# Nanobody mutations against a DUF4219 domain-containing protein

The target is a DUF4219 domain-containing protein from Araneus ventricosus.

Target sequence: MNMPAESSPFAFPKLDGSNYTSWKEDMKVVLMDRGCWSFIIEEDKPCPEQATEKEKFEYDWRKQRCYTTIYQGIERKFLPLIQHTTDGKEAWNILKTNFEPTSKARLAVLIDEFFEIKFNPEEETIGIFCKRVDEKKTQVKEAGFEIPELLISLQLIRRLPAEYVII

Starting nanobody, numbered sequentially along the chain: QVQLQESGGGLEQPGGSLRLSCATSGVTGIIEAMGWYRQAPGKQRELVATFRNDGRTNYADFVEGRFTISRDNAKNTVYLQMNGLRPEDTAVYYCHALIDELGAPTLDEYWGQGTQVTVSS

In silico complex, binder last:
């Protein structure tokens, strides 16, 4: 049974998991036209203390509009990712983390590299090997995933020569 | 063309009550807020109360619980129930609206012509 794509209130399809790159650029334009894009990039100015009542209302209205615009642009199955917040910048960053191919691909490569590090006894000491494992762990953490200490220990054990493991 | 029409002003005694009404017409966008401002002779126009599209209300400190703003969504009409009137409430009361003309980055602001409220001392 084929399920139809969800109807979009915009001139471009809702975010469906396969279209993040084009959706991101189209949604950015909508947010710019609505005066909301500054909330995403942190160029927004705080509401001035001497603002008129209209300006104060507009600031709050526009901030809420940032979130609701993003909310309307994603398929219902993804709403649980952002329903815990009403902050448009937070919602935007959550969607980026979950759907941006470069971040996922880079993280996947770094995780693969972590588990493929091998001890080269002809070229390094065990101490040097442990530093290489720790350095890769740090790269994976900088890409958004902290490897559990148990997995770090398992990687060290499985790559050491049997004479170290037996004793 | 958006128009705001106030009614319900007049003369009252201290402690008395008045109900102001503001009817809107010509709205093609979304009314995001409506409210009341007042201007006494020789003073600047000041906020009295607002009613937001989501149902939230806001009142100036000088209202001290005496006024209540409400809205009839079916008629796009906002009301100000004014109880416990005082001579210092004497002013021209203006209806105010902020309207989203769909997709714009700012809200359009509209004012009524004003209705006189006089509280005799």
């Amino acid at each position: 049974m084929n399920m139809p794509a969800e109807s979009s209130p915009f001139a471009f399809p809702k975010l469906d998991g396969s279209n993040y790159t084009s959706w991101k650029e189209d949604m950015k334009v909508v947010l710019m036209d609505r005066g909301c894009w500054s909330f995403i990039i942190e160029e927004d100015k705080p509401c001035p203390e001497q603002a008129t009542e209209k300006e104060k209302f507009e600031y709050d209205w526009r901030k809420q509009r940032c979130y609701t615009t993003i909310y309307q642009g994603i398929e219902r199955k993804f709403l649980p990712l952002i329903q815990h917040t009403t902050d448009g910048k937070e919602a935007w960053n959550i969607l980026k983390t979950n759907f941006e191919p470069t971040s996922k691909a880079r993280l996947a490569v770094l995780i693969d590299e972590f588990f493929e590090i091998k001890f080269n006894p002809e070229e390094e000491t065990i101490g040097i090997f442990c530093k290489r494992v720790d350095e890769k762990k740090t790269q994976v953490k900088e890409a958004g995933f902290e490897i559990p200490e148990l997995l770090i220990s398992l990687q060290l054990i499985r790559r050491l020569p049997a004479e170290y493991v037996i004793i | 063309q958006v128009q705001l029409q106030e009614s319900g002003g007049g003369l009252e005694q201290p402690g008395g009550s008045l109900r102001l009404s503001c009817a809107t017409s010509g709205v093609t966008g979304i009314i995001e807020a409506m409210g009341w401002y007042r201007q006494a002779p020789g003073k600047q126009r000041e906020l009295v109360a607002t009613f937001r599209n989501d149902g939230r209300t806001n009142y100036a400190d000088f209202v001290e619980g005496r006024f209540t703003i409400s809205r009839d969504n079916a008629k796009n009409t906002v009301y100000l129930q004014m109880n416990g009137l005082r001579p210092e409430d004497t002013a021209v009361y203006y209806c105010h609206a902020l309207i989203d003309e769909l997709g714009a980055p700012t809200l359009d602001e509209y004012w009524g012509q004003g209705t006189q409220v006089t509280v005799s001392s």

Every structure and change in binding here comes from computation, not measurement.

## R to Y at position 52, G to K at 103, L to F at 107, E to L at 109

Do these mutations compromise predicted binding? Yes, severely. In the starting design, our first baseline, binder L107 lies against target F57, E58 and W61 and hydrogen-bonds through the backbone to K54 and E58. Binder R52 also touches target F57, E109 touches target K54, and G103 grazes target D33, R34 and R65. The mutant has no reliable docked structure, and no single mutation can be blamed.

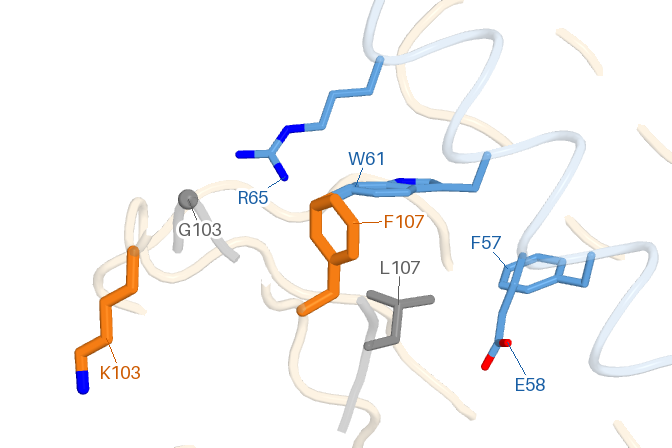
L to F at position 107 and G to K at 103 are shown with target F57, E58, W61 and R65, with old side chains gray, new ones orange and target residues blue. Here and below, any dashes link polar atoms that lie close in one sampled model; only those that persist from model to model count as bonds in the text.

## E to I at position 32

What affinity change is expected from this mutation alone? A large decrease. Binder E32, in CDR1, rests on target F57 and W61 and hydrogen-bonds to W61. Isoleucine might seem a good neighbor for two aromatic rings, yet the mutant finds no convincing position on the target. Its branched side chain cannot hydrogen-bond, which suggests that this spot needs glutamate's polar tip or its shape.

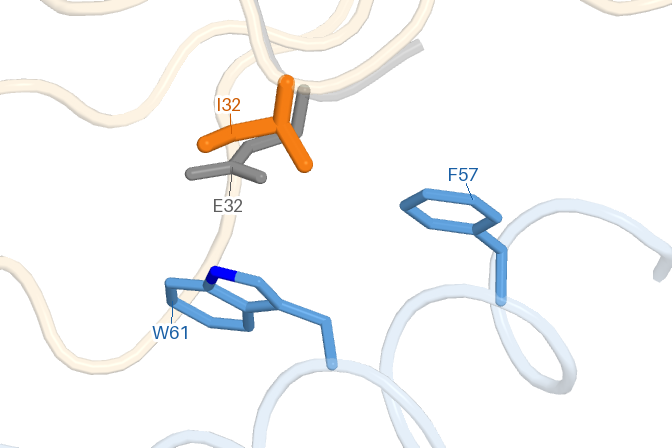
I replaces E at position 32, shown with target F57 and W61.

## A to G at position 104

Is this mutant predicted to be less sticky toward the target? No, stickier, and it becomes the baseline. Binder position 104, in CDR3, makes a backbone hydrogen bond to target R65 both before and after, so that contact does not explain the gain. Glycine allows backbone angles that alanine disfavors, and it may let the loop settle more comfortably.

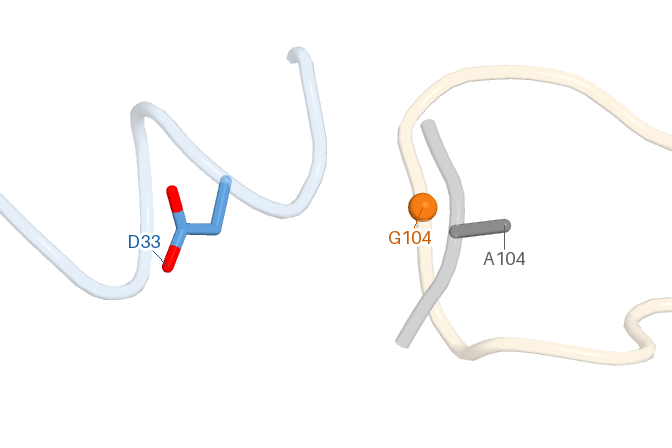
G replaces A at position 104, shown with target D33.

## R to I at position 52

What is the call here: keep, cut or indifferent? Indifferent; predicted binding is flat, so the baseline stands. In that baseline, CDR2 residue R52 leans on target F57 and forms a salt bridge with target D60. Isoleucine keeps the ring contact and gives up the charge pair. The salt bridge appears dispensable, or else better nonpolar contact makes up for it.

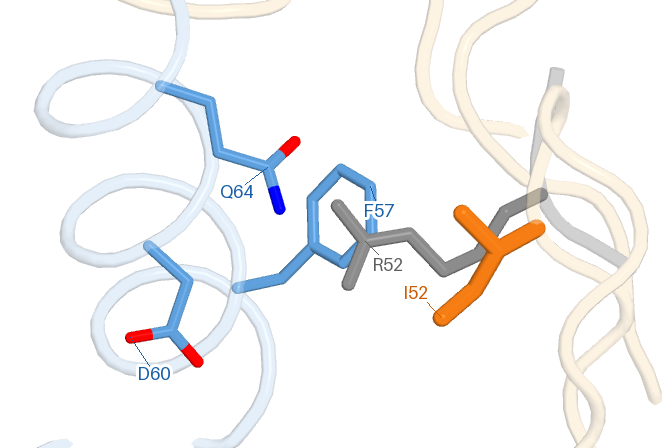
I replaces R at position 52, shown with target F57, D60 and Q64.

## E to I at position 32, R to Y at 52, P to V at 105, E to D at 109

Would this mutant outcompete the baseline? No, it is predicted to lose badly, with no dependable binding arrangement. The mutations touch binder R52's contacts with target F57 and D60, P105's backbone bond to target R62, and E109's contact with target K54. Isoleucine at position 32 was very costly alone and could account for the result, leaving the other three unjudged.

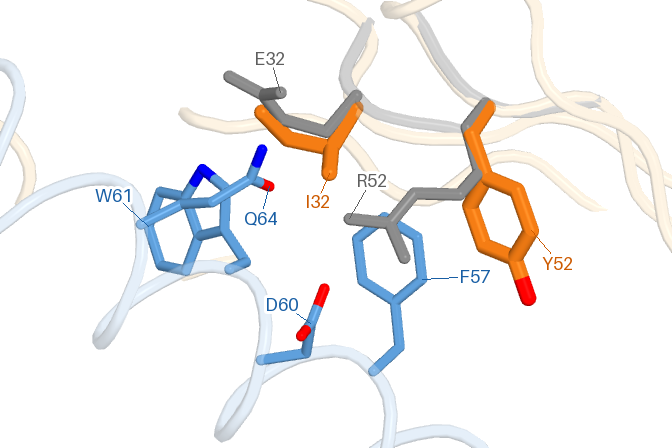
R to Y at position 52 and E to I at 32 are overlaid on the baseline's pose, with target F57, D60, W61 and Q64.

## E to F at position 32, A to R at 33, R to V at 56, E to Y at 109

Is modelled binding compromised by this set? Yes, heavily, and no credible complex emerges. Binder E32 gives up its hydrogen bond to target W61, while a long arginine replaces the small A33 beside target F57. Valine cannot reproduce binder R56's bonds to target D60 and Q64, and tyrosine removes an acid next to target K54. Crowding around F57 is one possible cause.

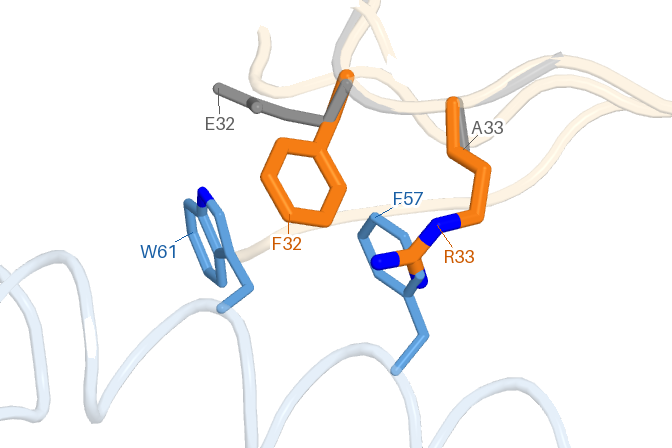
E to F at position 32 and A to R at 33 are laid onto the baseline's pose, with target F57 and W61.

## N to R at position 53, N to K at 58, L to Y at 98, L to S at 102

How is affinity expected to change? It increases, and all four mutations enter the baseline. Binder positions 53, 58 and 102 have no lasting target contact before or after. At CDR3 position 98, tyrosine lies against target K54 and F57 as leucine did, and its flat ring may suit the lysine stem and neighboring phenylalanine.

Elsewhere, binder D54 gains a hydrogen bond to target Q64 and T106 meets target E58, while E32 leaves target F57. The credit belongs to the set, since no mutation is tested alone.

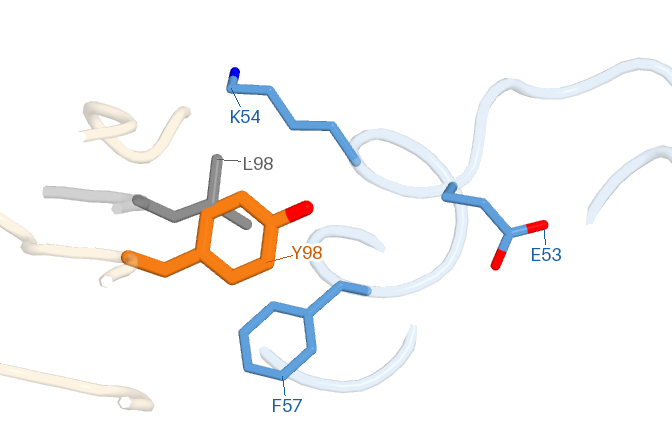
Y replaces L at position 98, shown with target E53, K54 and F57.

## L to E at position 107

Does this mutation make the modelled binder less sticky? Yes, much less, and the mutant cannot be placed with confidence. Binder L107 normally nestles among target F57, E58 and W61. Glutamate would put a negative charge between two aromatic rings and beside another acid. That mismatch probably also unseats the backbone bonds to target K54 and E58.

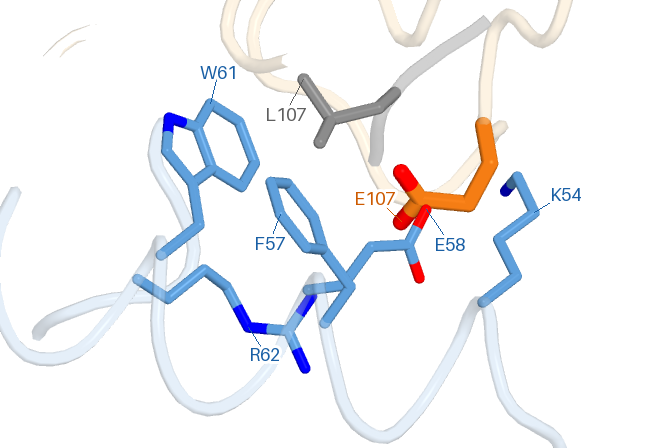
L to E at position 107 is overlaid on the baseline's pose, with target K54, F57, E58, W61 and R62.

## R to L at position 52, G to A at 104, P to Y at 105, E to D at 109

Keep this set, cut it or shrug? Cut; predicted binding worsens greatly. Some contacts are new: binder Y105 reaches target R34 and R65, and D109 forms a salt bridge with target K54. However, binder A104 loses the backbone bond to target R65, L52 keeps only its F57 contact, and binder D54 and R56 let go of target Q64, with R56 also leaving D60. The added contacts evidently do not compensate, perhaps because the CDR3 turn is strained.

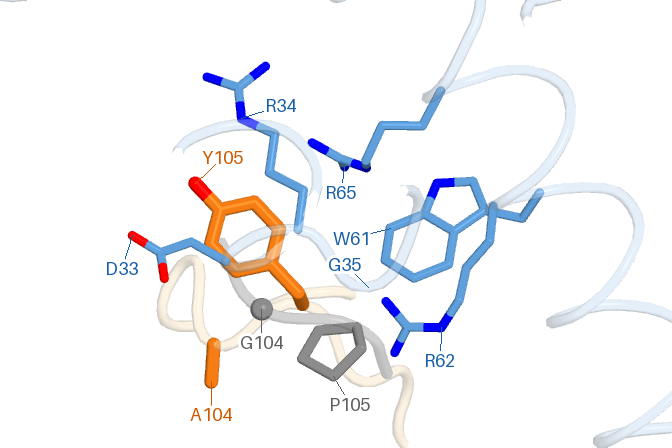
P to Y at position 105 and G to A at 104 are shown with target D33, R34, G35, W61, R62 and R65.

## R to K at position 56

Would the lysine mutant beat the baseline to the target? Probably not; they are predicted to be evenly matched, and the baseline stays. Binder R56 pairs with target D60 and hydrogen-bonds to Q64, whereas lysine holds no stable contact. Binder R52 loses its bridge to D60 as well. These polar links seem to add little, possibly because water serves the same groups nearly as well.

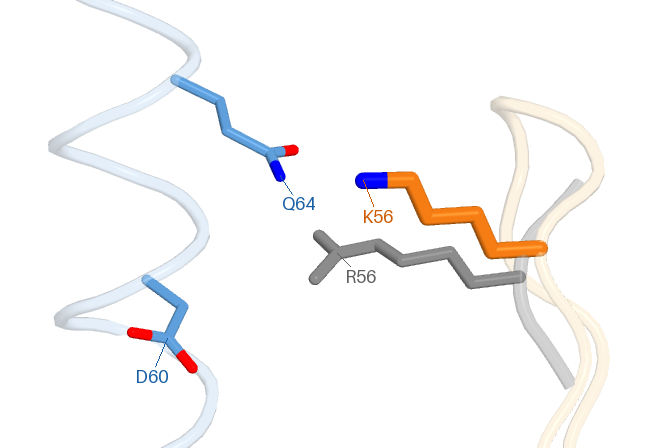
K replaces R at position 56, shown with target D60 and Q64.

## R to K at position 56, G to P at 104, P to E at 105, E to W at 109

Does predicted binding suffer with these four? Yes, drastically, leaving no trustworthy complex. Lysine at position 56 was tolerated alone, so suspicion falls on CDR3. Binder G104 and P105 make backbone bonds to target R65 and R62, and moving the rigid proline one place earlier could reshape that turn. Tryptophan also adds bulk where binder E109 only skims target K54.

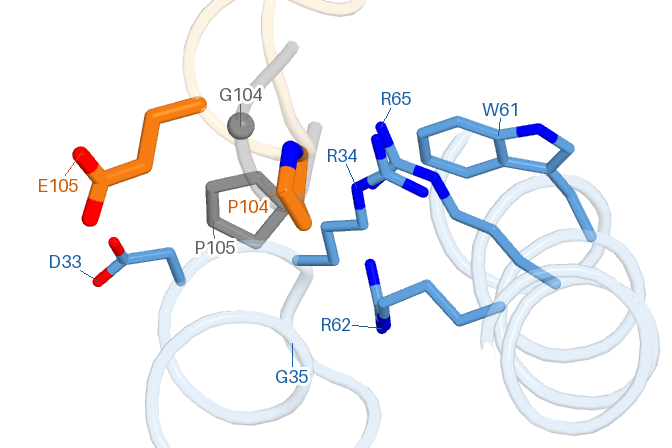
P to E at position 105 and G to P at 104 are laid onto the baseline's pose, with target D33, R34, G35, W61, R62 and R65.

## P to I at position 105

What should we expect of affinity now? A decrease. Binder I105 retains the backbone bond to target R62 and adds contact with target R34 and G35, so lost contacts do not explain the drop. Proline's ring restricts the backbone, and holding the loop in shape may be worth more than touching extra surface.

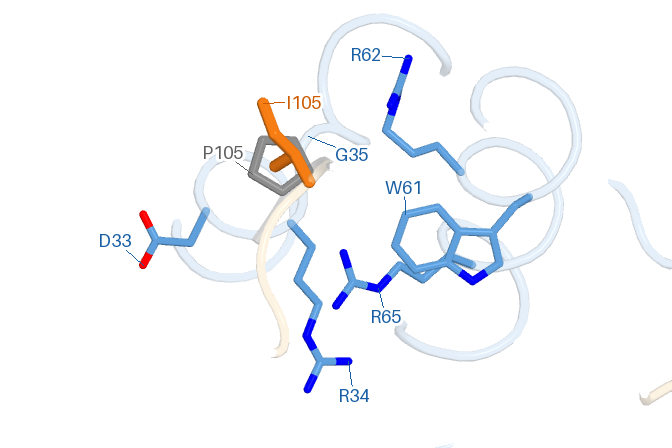
I replaces P at position 105, shown with target D33, R34, G35, W61, R62 and R65.

## R to F at position 52

Is the binder predicted to lose stickiness with phenylalanine here? No, it is about equally sticky, and the baseline is unchanged. Binder F52 still lies on target F57 but cannot pair with D60, and binder R56 drops its links to target D60 and Q64. As with isoleucine, nonpolar contact with F57 seems sufficient, though the ring brings no advantage.

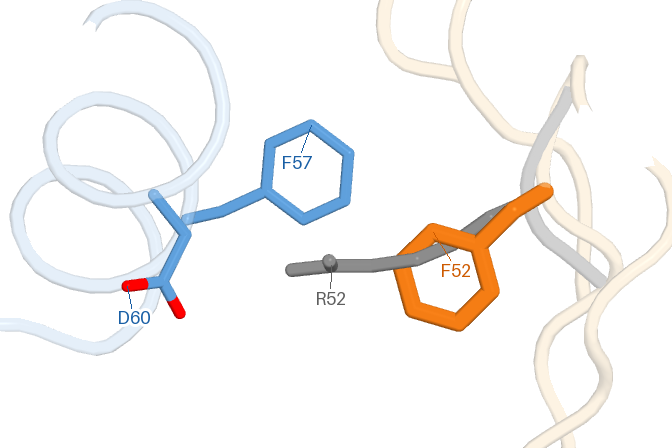
F replaces R at position 52, shown with target F57 and D60.

## R to D at position 52, D to Q at 54, Y to W at 98, G to S at 103

Is this one to keep, to cut, or neither? Cut; modelled binding worsens. Binder D52 still touches target F57, and W98 still touches K54 and F57. But binder S103 lacks glycine's backbone bond to target R65, and binder positions 54 and 56 lose their bonds to target Q64. A new salt bridge from binder K58 to target E53 does not rescue the mutant. Repulsion between binder D52 and target D60 may contribute, as may the altered turn.

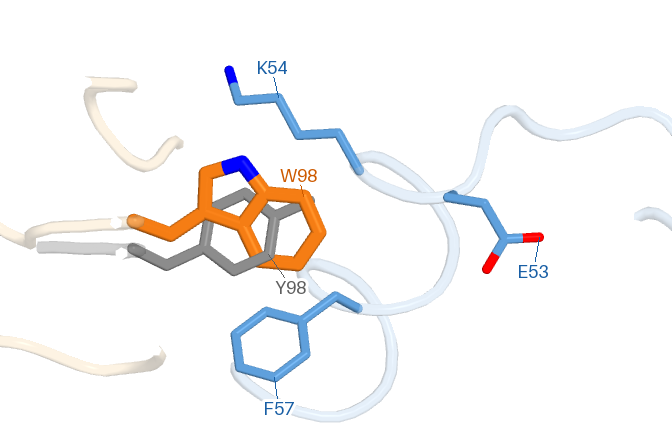
W replaces Y at position 98, shown with target E53, K54 and F57.

## D to Y at position 54, Y to E at 98, T to S at 106, L to Y at 107

Could this mutant win a contest with the baseline? No, it is expected to lose by a wide margin, and its placement is uncertain. Binder Y98 and L107, which both cover target F57, become an acid and a larger, polar ring. Binder D54's bond to target Q64 and T106's contact with target E58 are also at stake. Poorer packing around F57 is a plausible cause, though unisolated.

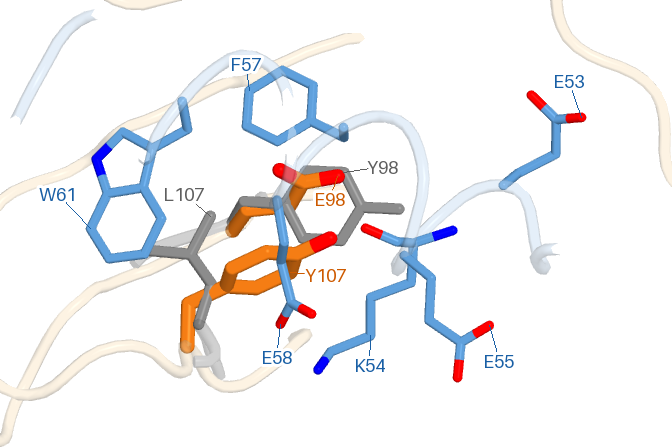
L to Y at position 107 and Y to E at 98 are overlaid on the baseline's pose, with target E53, K54, E55, F57, E58 and W61.

## R to N at position 53, Y to L at 98, S to L at 102, G to A at 104

Do these mutations weaken predicted binding? Yes, greatly. They restore the starting sequence except for binder K58. Binder L98 and A104 keep their positions' contacts, N53 has none, and L102 just brushes target R65. Binder G103 loses its bond to target R65, and D54 and R56 lose theirs to target Q64. Binder K58 and L47 gain contact with target E53, but K58 alone evidently cannot sustain the earlier improvements.

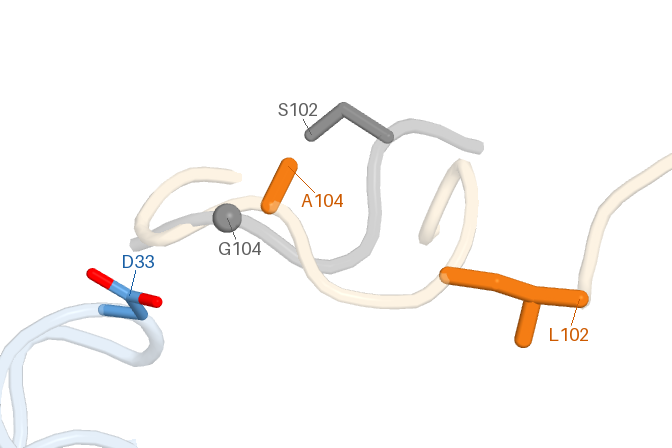
G to A at position 104 and S to L at 102 are shown with target D33.

## E to H at position 32, G to R at 103, P to G at 105, T to G at 106

Which way is affinity expected to move? Sharply down, with no well-defined complex. Histidine replaces binder E32 beside target W61, and arginine at binder position 103 brings positive charge near target R65. Glycines replace binder P105 and T106, which meet target R62 and E58, and may leave CDR3 too floppy. Any of these could contribute.

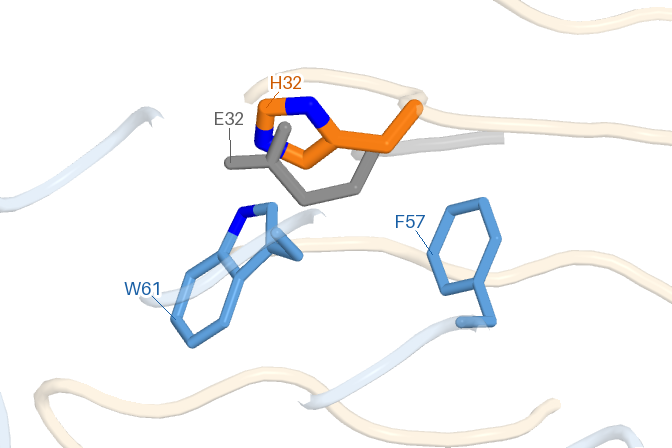
H replaces E at position 32, shown with target F57 and W61.

## What this target wants from a binder

The best design carries A to G at position 104, together with N to R at 53, N to K at 58, L to Y at 98 and L to S at 102. It is predicted to bind far better than the start, with moderate confidence in its modelled interface.

Final nanobody: QVQLQESGGGLEQPGGSLRLSCATSGVTGIIEAMGWYRQAPGKQRELVATFRRDGRTKYADFVEGRFTISRDNAKNTVYLQMNGLRPEDTAVYYCHAYIDESGGPTLDEYWGQGTQVTVSS

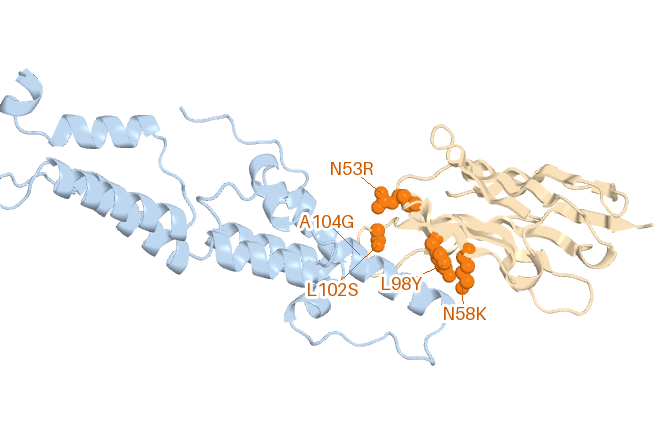
The whole final complex shows the target in pale blue, the binder in pale orange, and side chains that differ from the start as orange spheres.

The predictions favor covering target F57 and W61, on a largely helical surface. Binder L107 supplies nonpolar packing, and E32 supplies a hydrogen bond to W61. The best design also sets a small A33 and an aromatic Y98 against F57, and pairs D100 with target R65, though none of these is tested alone.

They also favor G103, G104 and P105 in CDR3, whose backbone bonds to target R65 and R62. The evidence is most direct for glycine at 104 and proline at 105. CDR2 is more forgiving: position 52 accepts R, I or F against target F57, and the links to target D60 and Q64 can go at little predicted cost.

The predictions argue against an acid at binder position 107, isoleucine in place of E32, and bulkier residues in the CDR3 turn, even when they add contacts.